# Fitting a minibinder to the helices of FlgN

The surface that this binder covered on FlgN, a flagellar protein from Betaproteobacteria, was a long strip formed by neighboring helices. Leucines and isoleucines supplied hydrophobic patches along it, with charged and polar side chains scattered between them. A 76-residue minibinder laid its first helix along the strip, while a loop and its third helix added contacts toward one end.

All structures and effects on binding described here were predicted by computer, and none was measured.

FlgN sequence: MSERALFVSDQLIQLLALEFEALKSQDLDRFESLQDGKNDLLTELSALCPSPEDLQNLPEWDALRESLIQCRDMHRRNAVLIERKLDTIRGALHSLRAGESGSPVEVYDRLGQVARFSRGRGYQEV

Starting binder sequence: MMSEEELREQERRLLRARLRMRGQAALLDYLGDLGESAEPLERAPIEPEDDPELAAELREIRREFVRIFRAIAARR

This is the structural model for those sequences.
């Protein structure tokens, strides 16, 4: 039982590494293609894992516990990449709305002194 | 540079991904007793009220993970 659980957790570690590479290369199609297999591994692992008490206390589970810590850490790294990409996309969407609402065809960069102008770009309109 | 339409589609894909990743994180923490609780997953907010199709997809993802948690809890 512990041997099978450890094997499944190792497969999950390998998948998490592939997930990381997909996220680094901005390949959401690849990332999404990995998710069914990831969920299958997590479901099987959940059926094989002992109680938390046994996992913590019985030496036969020490390798699985270490493997699960590695899975958690690798998954957290990958989750950060998703959060960062979402923040970037939402920032780009916000910039597009700000640019659309400001519709000044003329923003002058001359100096000489004159004056000032009223419309602008983006964030200045708020 | 991506169009607004492409950016909106990327946002939808990433919102689904974020919820899946959060459910997977909670499951990994629960399996290893490395964190506390299924409770944050059951309470994960599903509130894009202005996009009912996306909200429906996010609710389905949440249901999937809640079902897995309940099966594990029943064995323990």

A script chose the mutations. Each variant was built from, and compared with, the best design so far, called the template.

## Leu14Tyr

Replacing Leu14 in the binder's first helix with tyrosine was predicted to leave binding about the same. The leucine lay against FlgN's Leu28, Lys85, Leu86 and Ile89. Tyrosine kept those neighbors and also reached the target's Ile82, while binder Leu7 lost contact with target Ile89. This mostly hydrophobic patch seemed to accept a ring without rewarding it, and the template kept leucine.

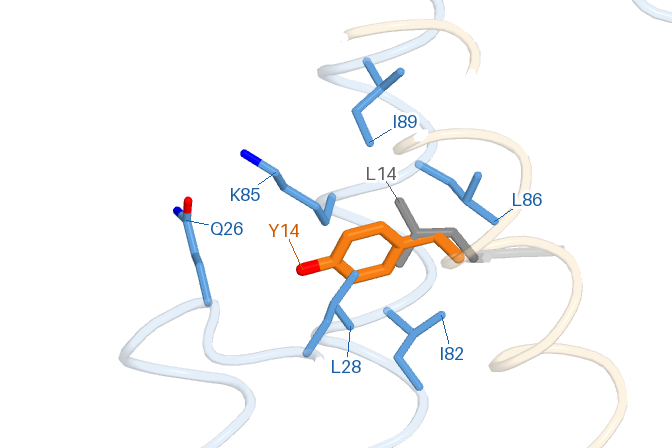
Leu14Tyr, with the old side chain in gray, the new one in orange and FlgN residues, including Leu28, Ile82 and Leu86, in blue. Here and below, any dashes link polar atoms that lie close in one sampled model; the text goes by what most predictions agree on, which may be fewer bonds.

## Ala17Val

Ala17Val, one helical turn along, came out level in the prediction. Alanine already touched the target's Phe31 and Ile82, and valine added Glu32, a charged residue with probably little to offer extra methyl groups. Binder Leu14 and Met21 also lost some packing. Alanine stayed.

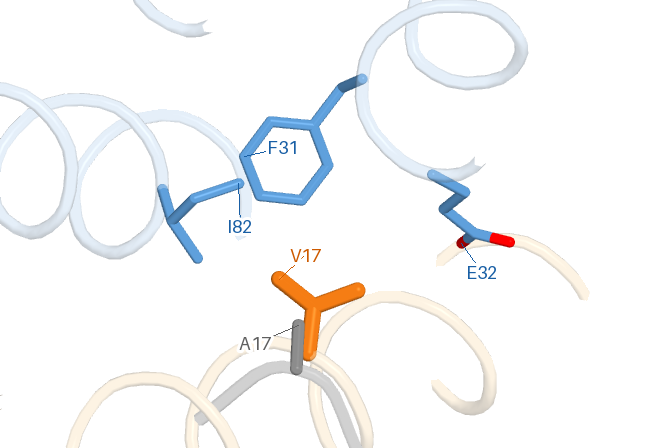
Ala17Val beside FlgN's Phe31, Glu32 and Ile82.

## Met21Asp

The Met21Asp variant was expected to bind about as well as the template. From the middle of the first helix, methionine reached FlgN's Glu19, Phe31, His75, Asn78, Ala79 and Ile82. Aspartate retained His75, Ala79 and Ile82 and added a hydrogen bond to the histidine, but brought its negative charge near Glu19.

The binder also shifted, placing its Arg20 against target Gln35 and its Leu27 against target Leu42 and Ser46. The new contacts may have offset the losses. The mutation was not kept.

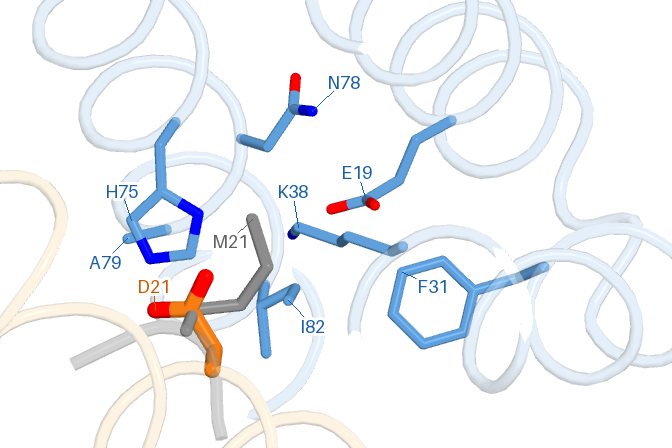
Met21Asp among FlgN residues including Glu19, Phe31, His75 and Ile82.

## Glu11Ala

Trimming binder Glu11 to alanine was predicted to be harmless. The glutamate had formed a salt bridge with FlgN's Arg90 and leaned on its Leu93, whereas alanine only grazed the target's Leu86 and Ile89. Salt bridges near water often contribute little, because water solvates the separated charges well, and that may have applied here. The template was unchanged.

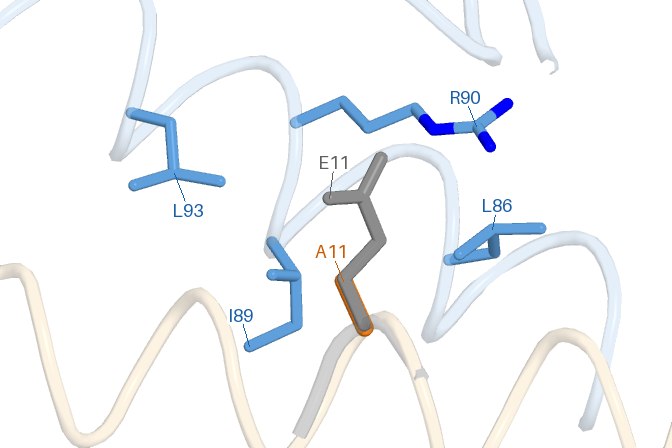
Glu11Ala with FlgN's Leu86, Ile89, Arg90 and Leu93.

## Leu7Phe

Near the start of the binder's first helix, Leu7Phe made no clear difference to predicted binding. Leucine rested on FlgN's Ile89, Ala92 and Leu93, and phenylalanine extended that footprint to Leu96. Both suited such nonpolar neighbors, but the longer reach brought no evident benefit, so leucine remained.

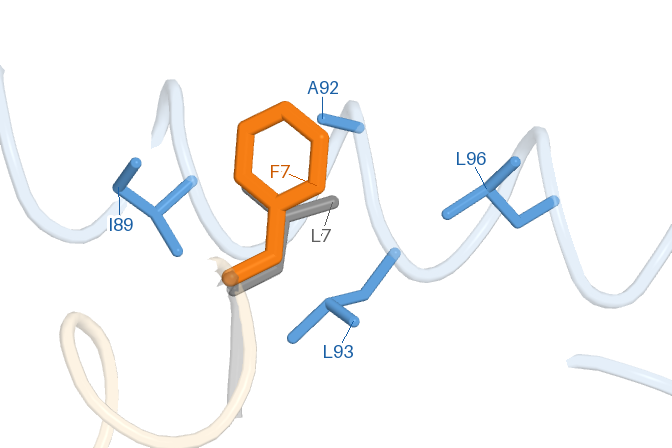
Leu7Phe next to FlgN's Ile89, Ala92, Leu93 and Leu96.

## Leu7Trp

Leu7Trp came out even with the template by the score. Despite its larger ring system, tryptophan met the same target residues as phenylalanine, adding only Leu96 to leucine's set. The two variants suggested that leucine already collected most of what this patch offered, and it was retained.

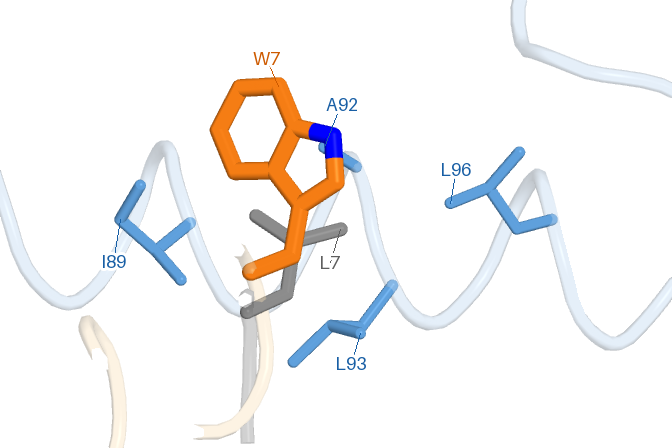
Leu7Trp with FlgN's Ile89, Ala92, Leu93 and Leu96.

## Asp33Trp

In the loop after the binder's first helix, Asp33Trp was predicted to be neutral. Aspartate had rested against target Pro52, while tryptophan left it and merely brushed target Gln56. A large hydrophobic side chain generally helps only when it has somewhere to bury itself, and this one apparently found no such place. It was not adopted.

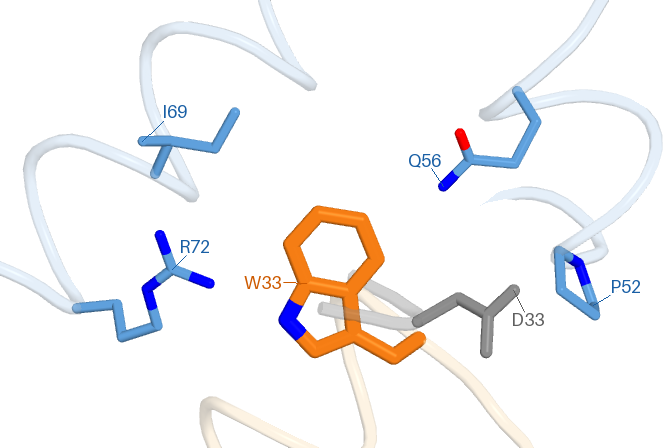
Asp33Trp near FlgN's Pro52, Gln56, Ile69 and Arg72.

## Gly32Leu

At the end of the binder's first helix, Gly32Leu gave a variant that was predicted to bind better. Glycine, lacking a side chain, had made only glancing contact with FlgN's Leu55 and Leu68. Leucine settled against the target's Leu68, Ile69 and Arg72, and binder Asp29 gained a salt bridge to that arginine.

The likely explanation was that leucine covered hydrophobic surface that glycine had left vacant. Its stronger preference for helices may also have helped. This variant became the template.

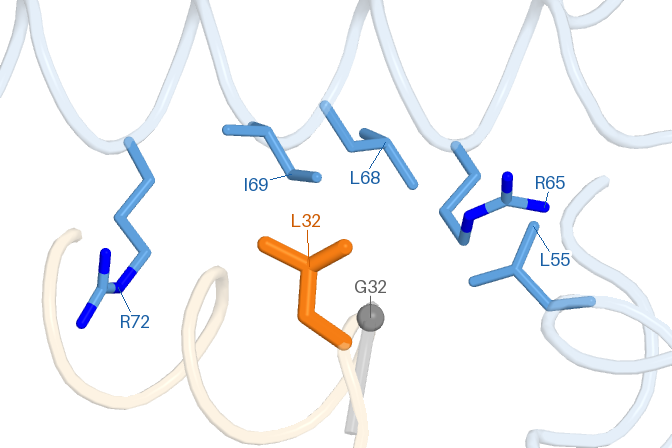
Gly32Leu among FlgN's Leu55, Arg65, Leu68, Ile69 and Arg72.

## Leu14Tyr with Leu32 in place

On the new template, Leu14Tyr came out neither ahead nor behind in the prediction. Tyrosine again added target Ile82 to leucine's partners. Elsewhere, binder Arg20 met target Gln35, but binder Asp29 lost its salt bridge to target Arg72. The exchanges showed no net benefit, and leucine stayed.

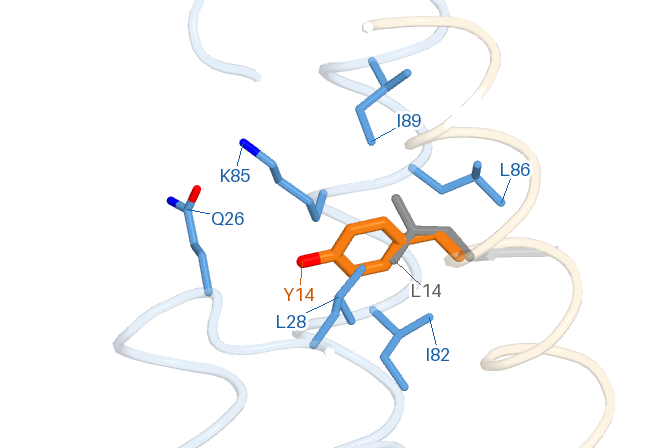
Leu14Tyr beside FlgN residues including Leu28, Ile82, Lys85 and Ile89.

## Gln10Arg

Swapping the binder's Gln10 for arginine left predicted binding essentially unchanged. Glutamine touched FlgN's Ile89, and the longer arginine spanned both Ile89 and Leu28 of the target. Its positive charge found no salt bridge, which may explain why the added length earned nothing. Glutamine was retained.

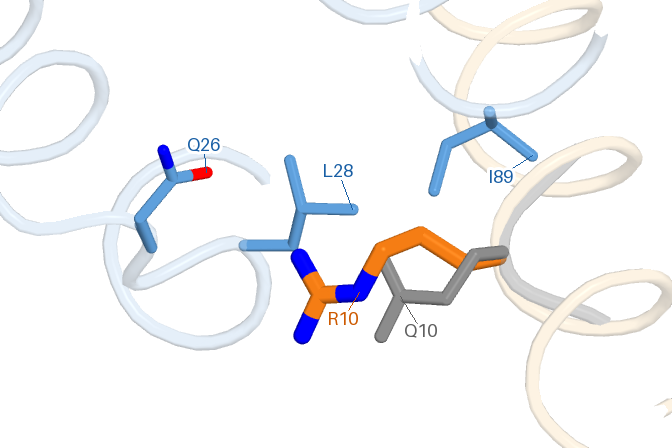
Gln10Arg with FlgN's Gln26, Leu28 and Ile89.

## Glu11Gln

Glu11Gln, which removed a binder charge while preserving side-chain size, was predicted to be harmless. Glutamine gave up the target's Arg90 and Leu93 and lay against its Ile89 instead. As with alanine, the salt bridge to Arg90 appeared dispensable. The bridge from binder Asp29 to target Arg72 vanished too, hinting that Gly32Leu did not depend on it. The template stayed as it was.

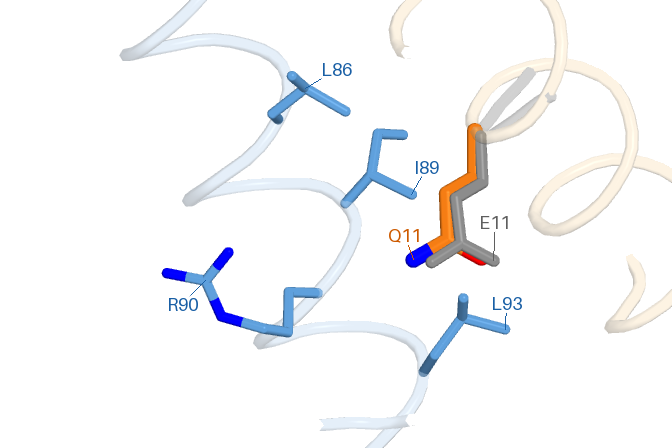
Glu11Gln near FlgN's Leu86, Ile89, Arg90 and Leu93.

## Glu11Trp

With Glu11Trp, the design was expected to be neither a stronger nor a weaker binder. Tryptophan traded the salt bridge for broad contact with FlgN's Leu86, Ile89, Arg90 and Leu93. However, the binder's Arg8, Leu14 and Ala17 each lost some packing, so the ring may have gained at its neighbors' expense. It was not carried forward.

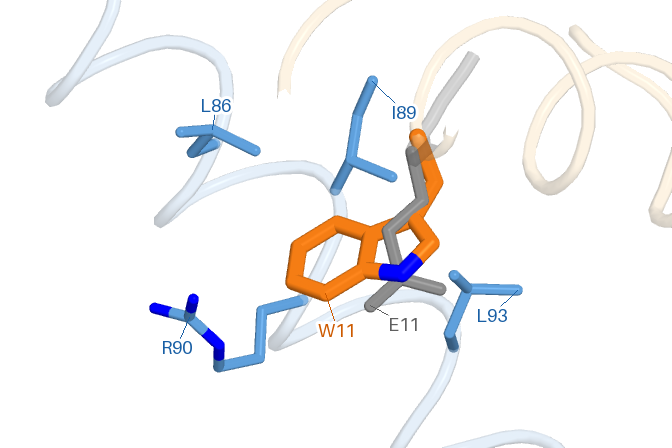
Glu11Trp alongside FlgN's Leu86, Ile89, Arg90 and Leu93.

## Gln24Phe

Gln24Phe, in the binder's first helix, came out ahead in the prediction. Glutamine had hydrogen-bonded to FlgN's Gln35, Lys38 and Asn39 while lying against Lys38, Leu42 and His75. Phenylalanine surrendered the hydrogen bonds, kept the packing and reached the target's Leu12. Among other adjustments, binder Leu28 moved from target His75 to Arg72, and binder Leu32 gained a backbone hydrogen bond with target Gln56.

Leucines, a histidine ring and the hydrocarbon stem of a lysine can make a good setting for an aromatic group. Burying one probably outweighed hydrogen bonds that water could also supply. The variant, carrying Leu32 and Phe24, became the template.

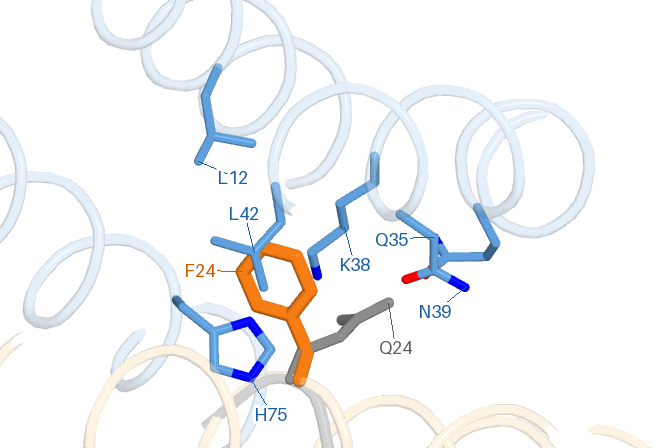
Gln24Phe among FlgN's Leu12, Gln35, Lys38, Asn39, Leu42 and His75.

## Glu11Gln with Phe24 and Leu32 in place

Repeated on this template, Glu11Gln had no appreciable effect on predicted binding. Glutamine again exchanged FlgN's Arg90 and Leu93 for Ile89. Binder Arg18 also ceased to sit near target Arg90, so reduced repulsion may have partly balanced the missing salt bridge. Glutamate remained.

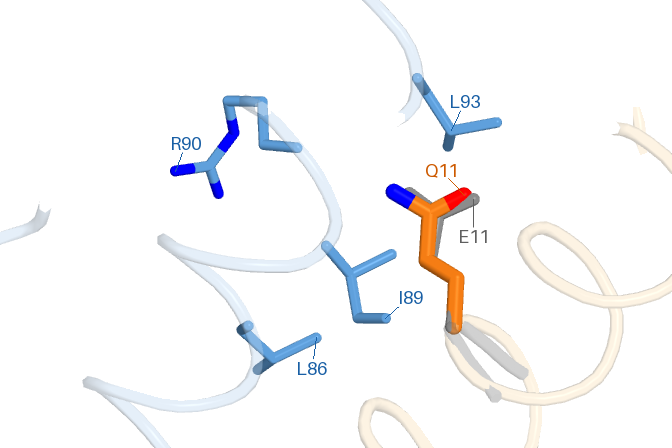
Glu11Gln with FlgN's Leu86, Ile89, Arg90 and Leu93.

## Phe24Ile

Changing the binder's Phe24 to isoleucine gave a variant that was predicted to bind worse. Isoleucine still touched FlgN's Lys38, Leu42 and His75 but no longer reached its Leu12. Binder Arg20 and Met21 also lost contact with target Gln35 and Glu19, respectively. Hydrophobicity alone therefore seemed insufficient, with the ring's length or flat shape likely mattering as well. Phenylalanine was kept.

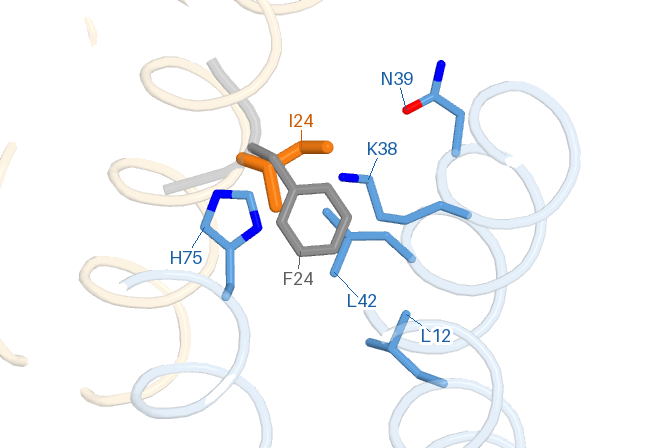
Phe24Ile beside FlgN's Leu12, Lys38, Asn39, Leu42 and His75.

## Leu14Tyr with Phe24 and Leu32 in place

In this setting, Leu14Tyr was on a par with the template by the score. Tyrosine once more picked up target Ile82, while binder Glu11 lost its packing against target Arg90. The same outcome on three templates strengthened the inference that leucine was already large enough, and it stayed.

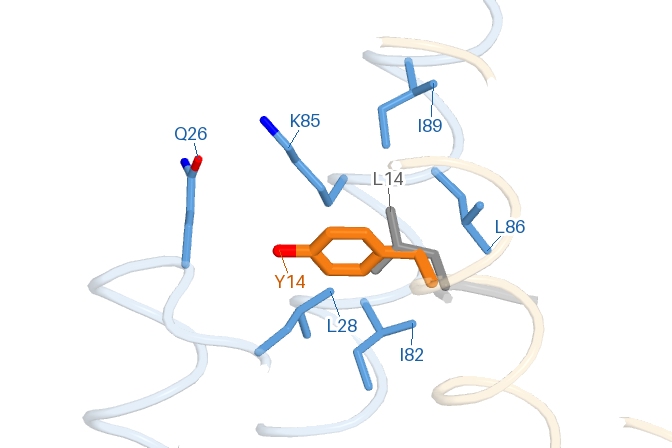
Leu14Tyr near FlgN residues including Leu28, Ile82, Leu86 and Ile89.

## Met21Thr

The Met21Thr variant was expected to be a far weaker binder. Threonine held on to FlgN's His75 and Ala79 but lost Glu19, Phe31, Asn78 and Ile82. The binder shifted, bringing its Glu53 near the like-charged target Glu21 and breaking the hydrogen bond from its Glu64 to target Asn39.

Shortening alone could not explain this, since aspartate had been tolerated, albeit on an earlier template. Aspartate had kept target Ile82 and added a hydrogen bond to His75. Threonine did neither, so it may have lost methionine's packing without enough compensation. The mutation was discarded.

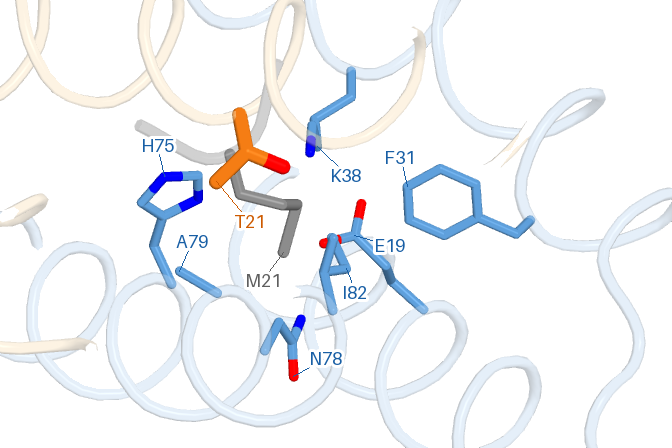
Met21Thr among FlgN residues including Glu19, Phe31, His75, Ala79 and Ile82.

## The design with Gln24Phe and Gly32Leu

The best design overall carried Gln24Phe and Gly32Leu. It was predicted to bind far better than the starting binder, and its interface was modelled with confidence.

Final binder sequence: MMSEEELREQERRLLRARLRMRGFAALLDYLLDLGESAEPLERAPIEPEDDPELAAELREIRREFVRIFRAIAARR

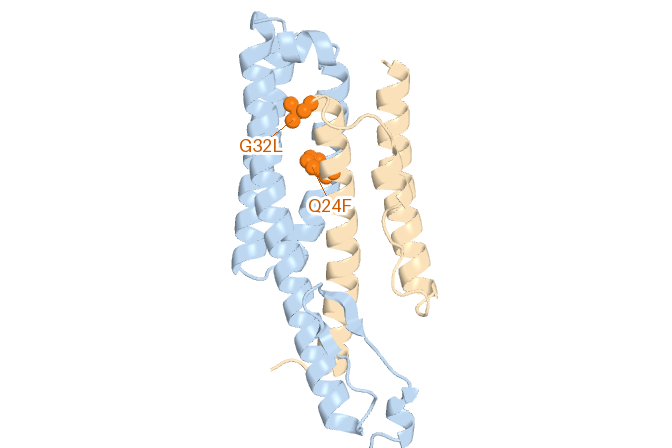
The final complex, with FlgN in pale blue, the binder in pale orange and its Phe24 and Leu32 side chains as orange spheres.

## What FlgN wanted from a binder

The predictions favored a long helix with hydrophobic side chains at binder positions 7, 14, 21, 24 and 32. The gains came from an aromatic ring at 24, long enough to reach target Leu12, and a leucine at 32, covering target Leu68 and Ile69. At 21, flexible methionine made the broadest contacts of the residues tried, although aspartate matched it on the starting template.

Leucine sufficed at binder positions 7 and 14, as did alanine at 17, and larger residues at 10 and 33 added nothing. Position 11 accepted small, polar and aromatic replacements, so its salt bridge appeared optional. The changes to avoid, according to the predictions, were the shorter, beta-branched substitutions in the middle of the interface: isoleucine for phenylalanine at 24 and, above all, threonine for methionine at 21.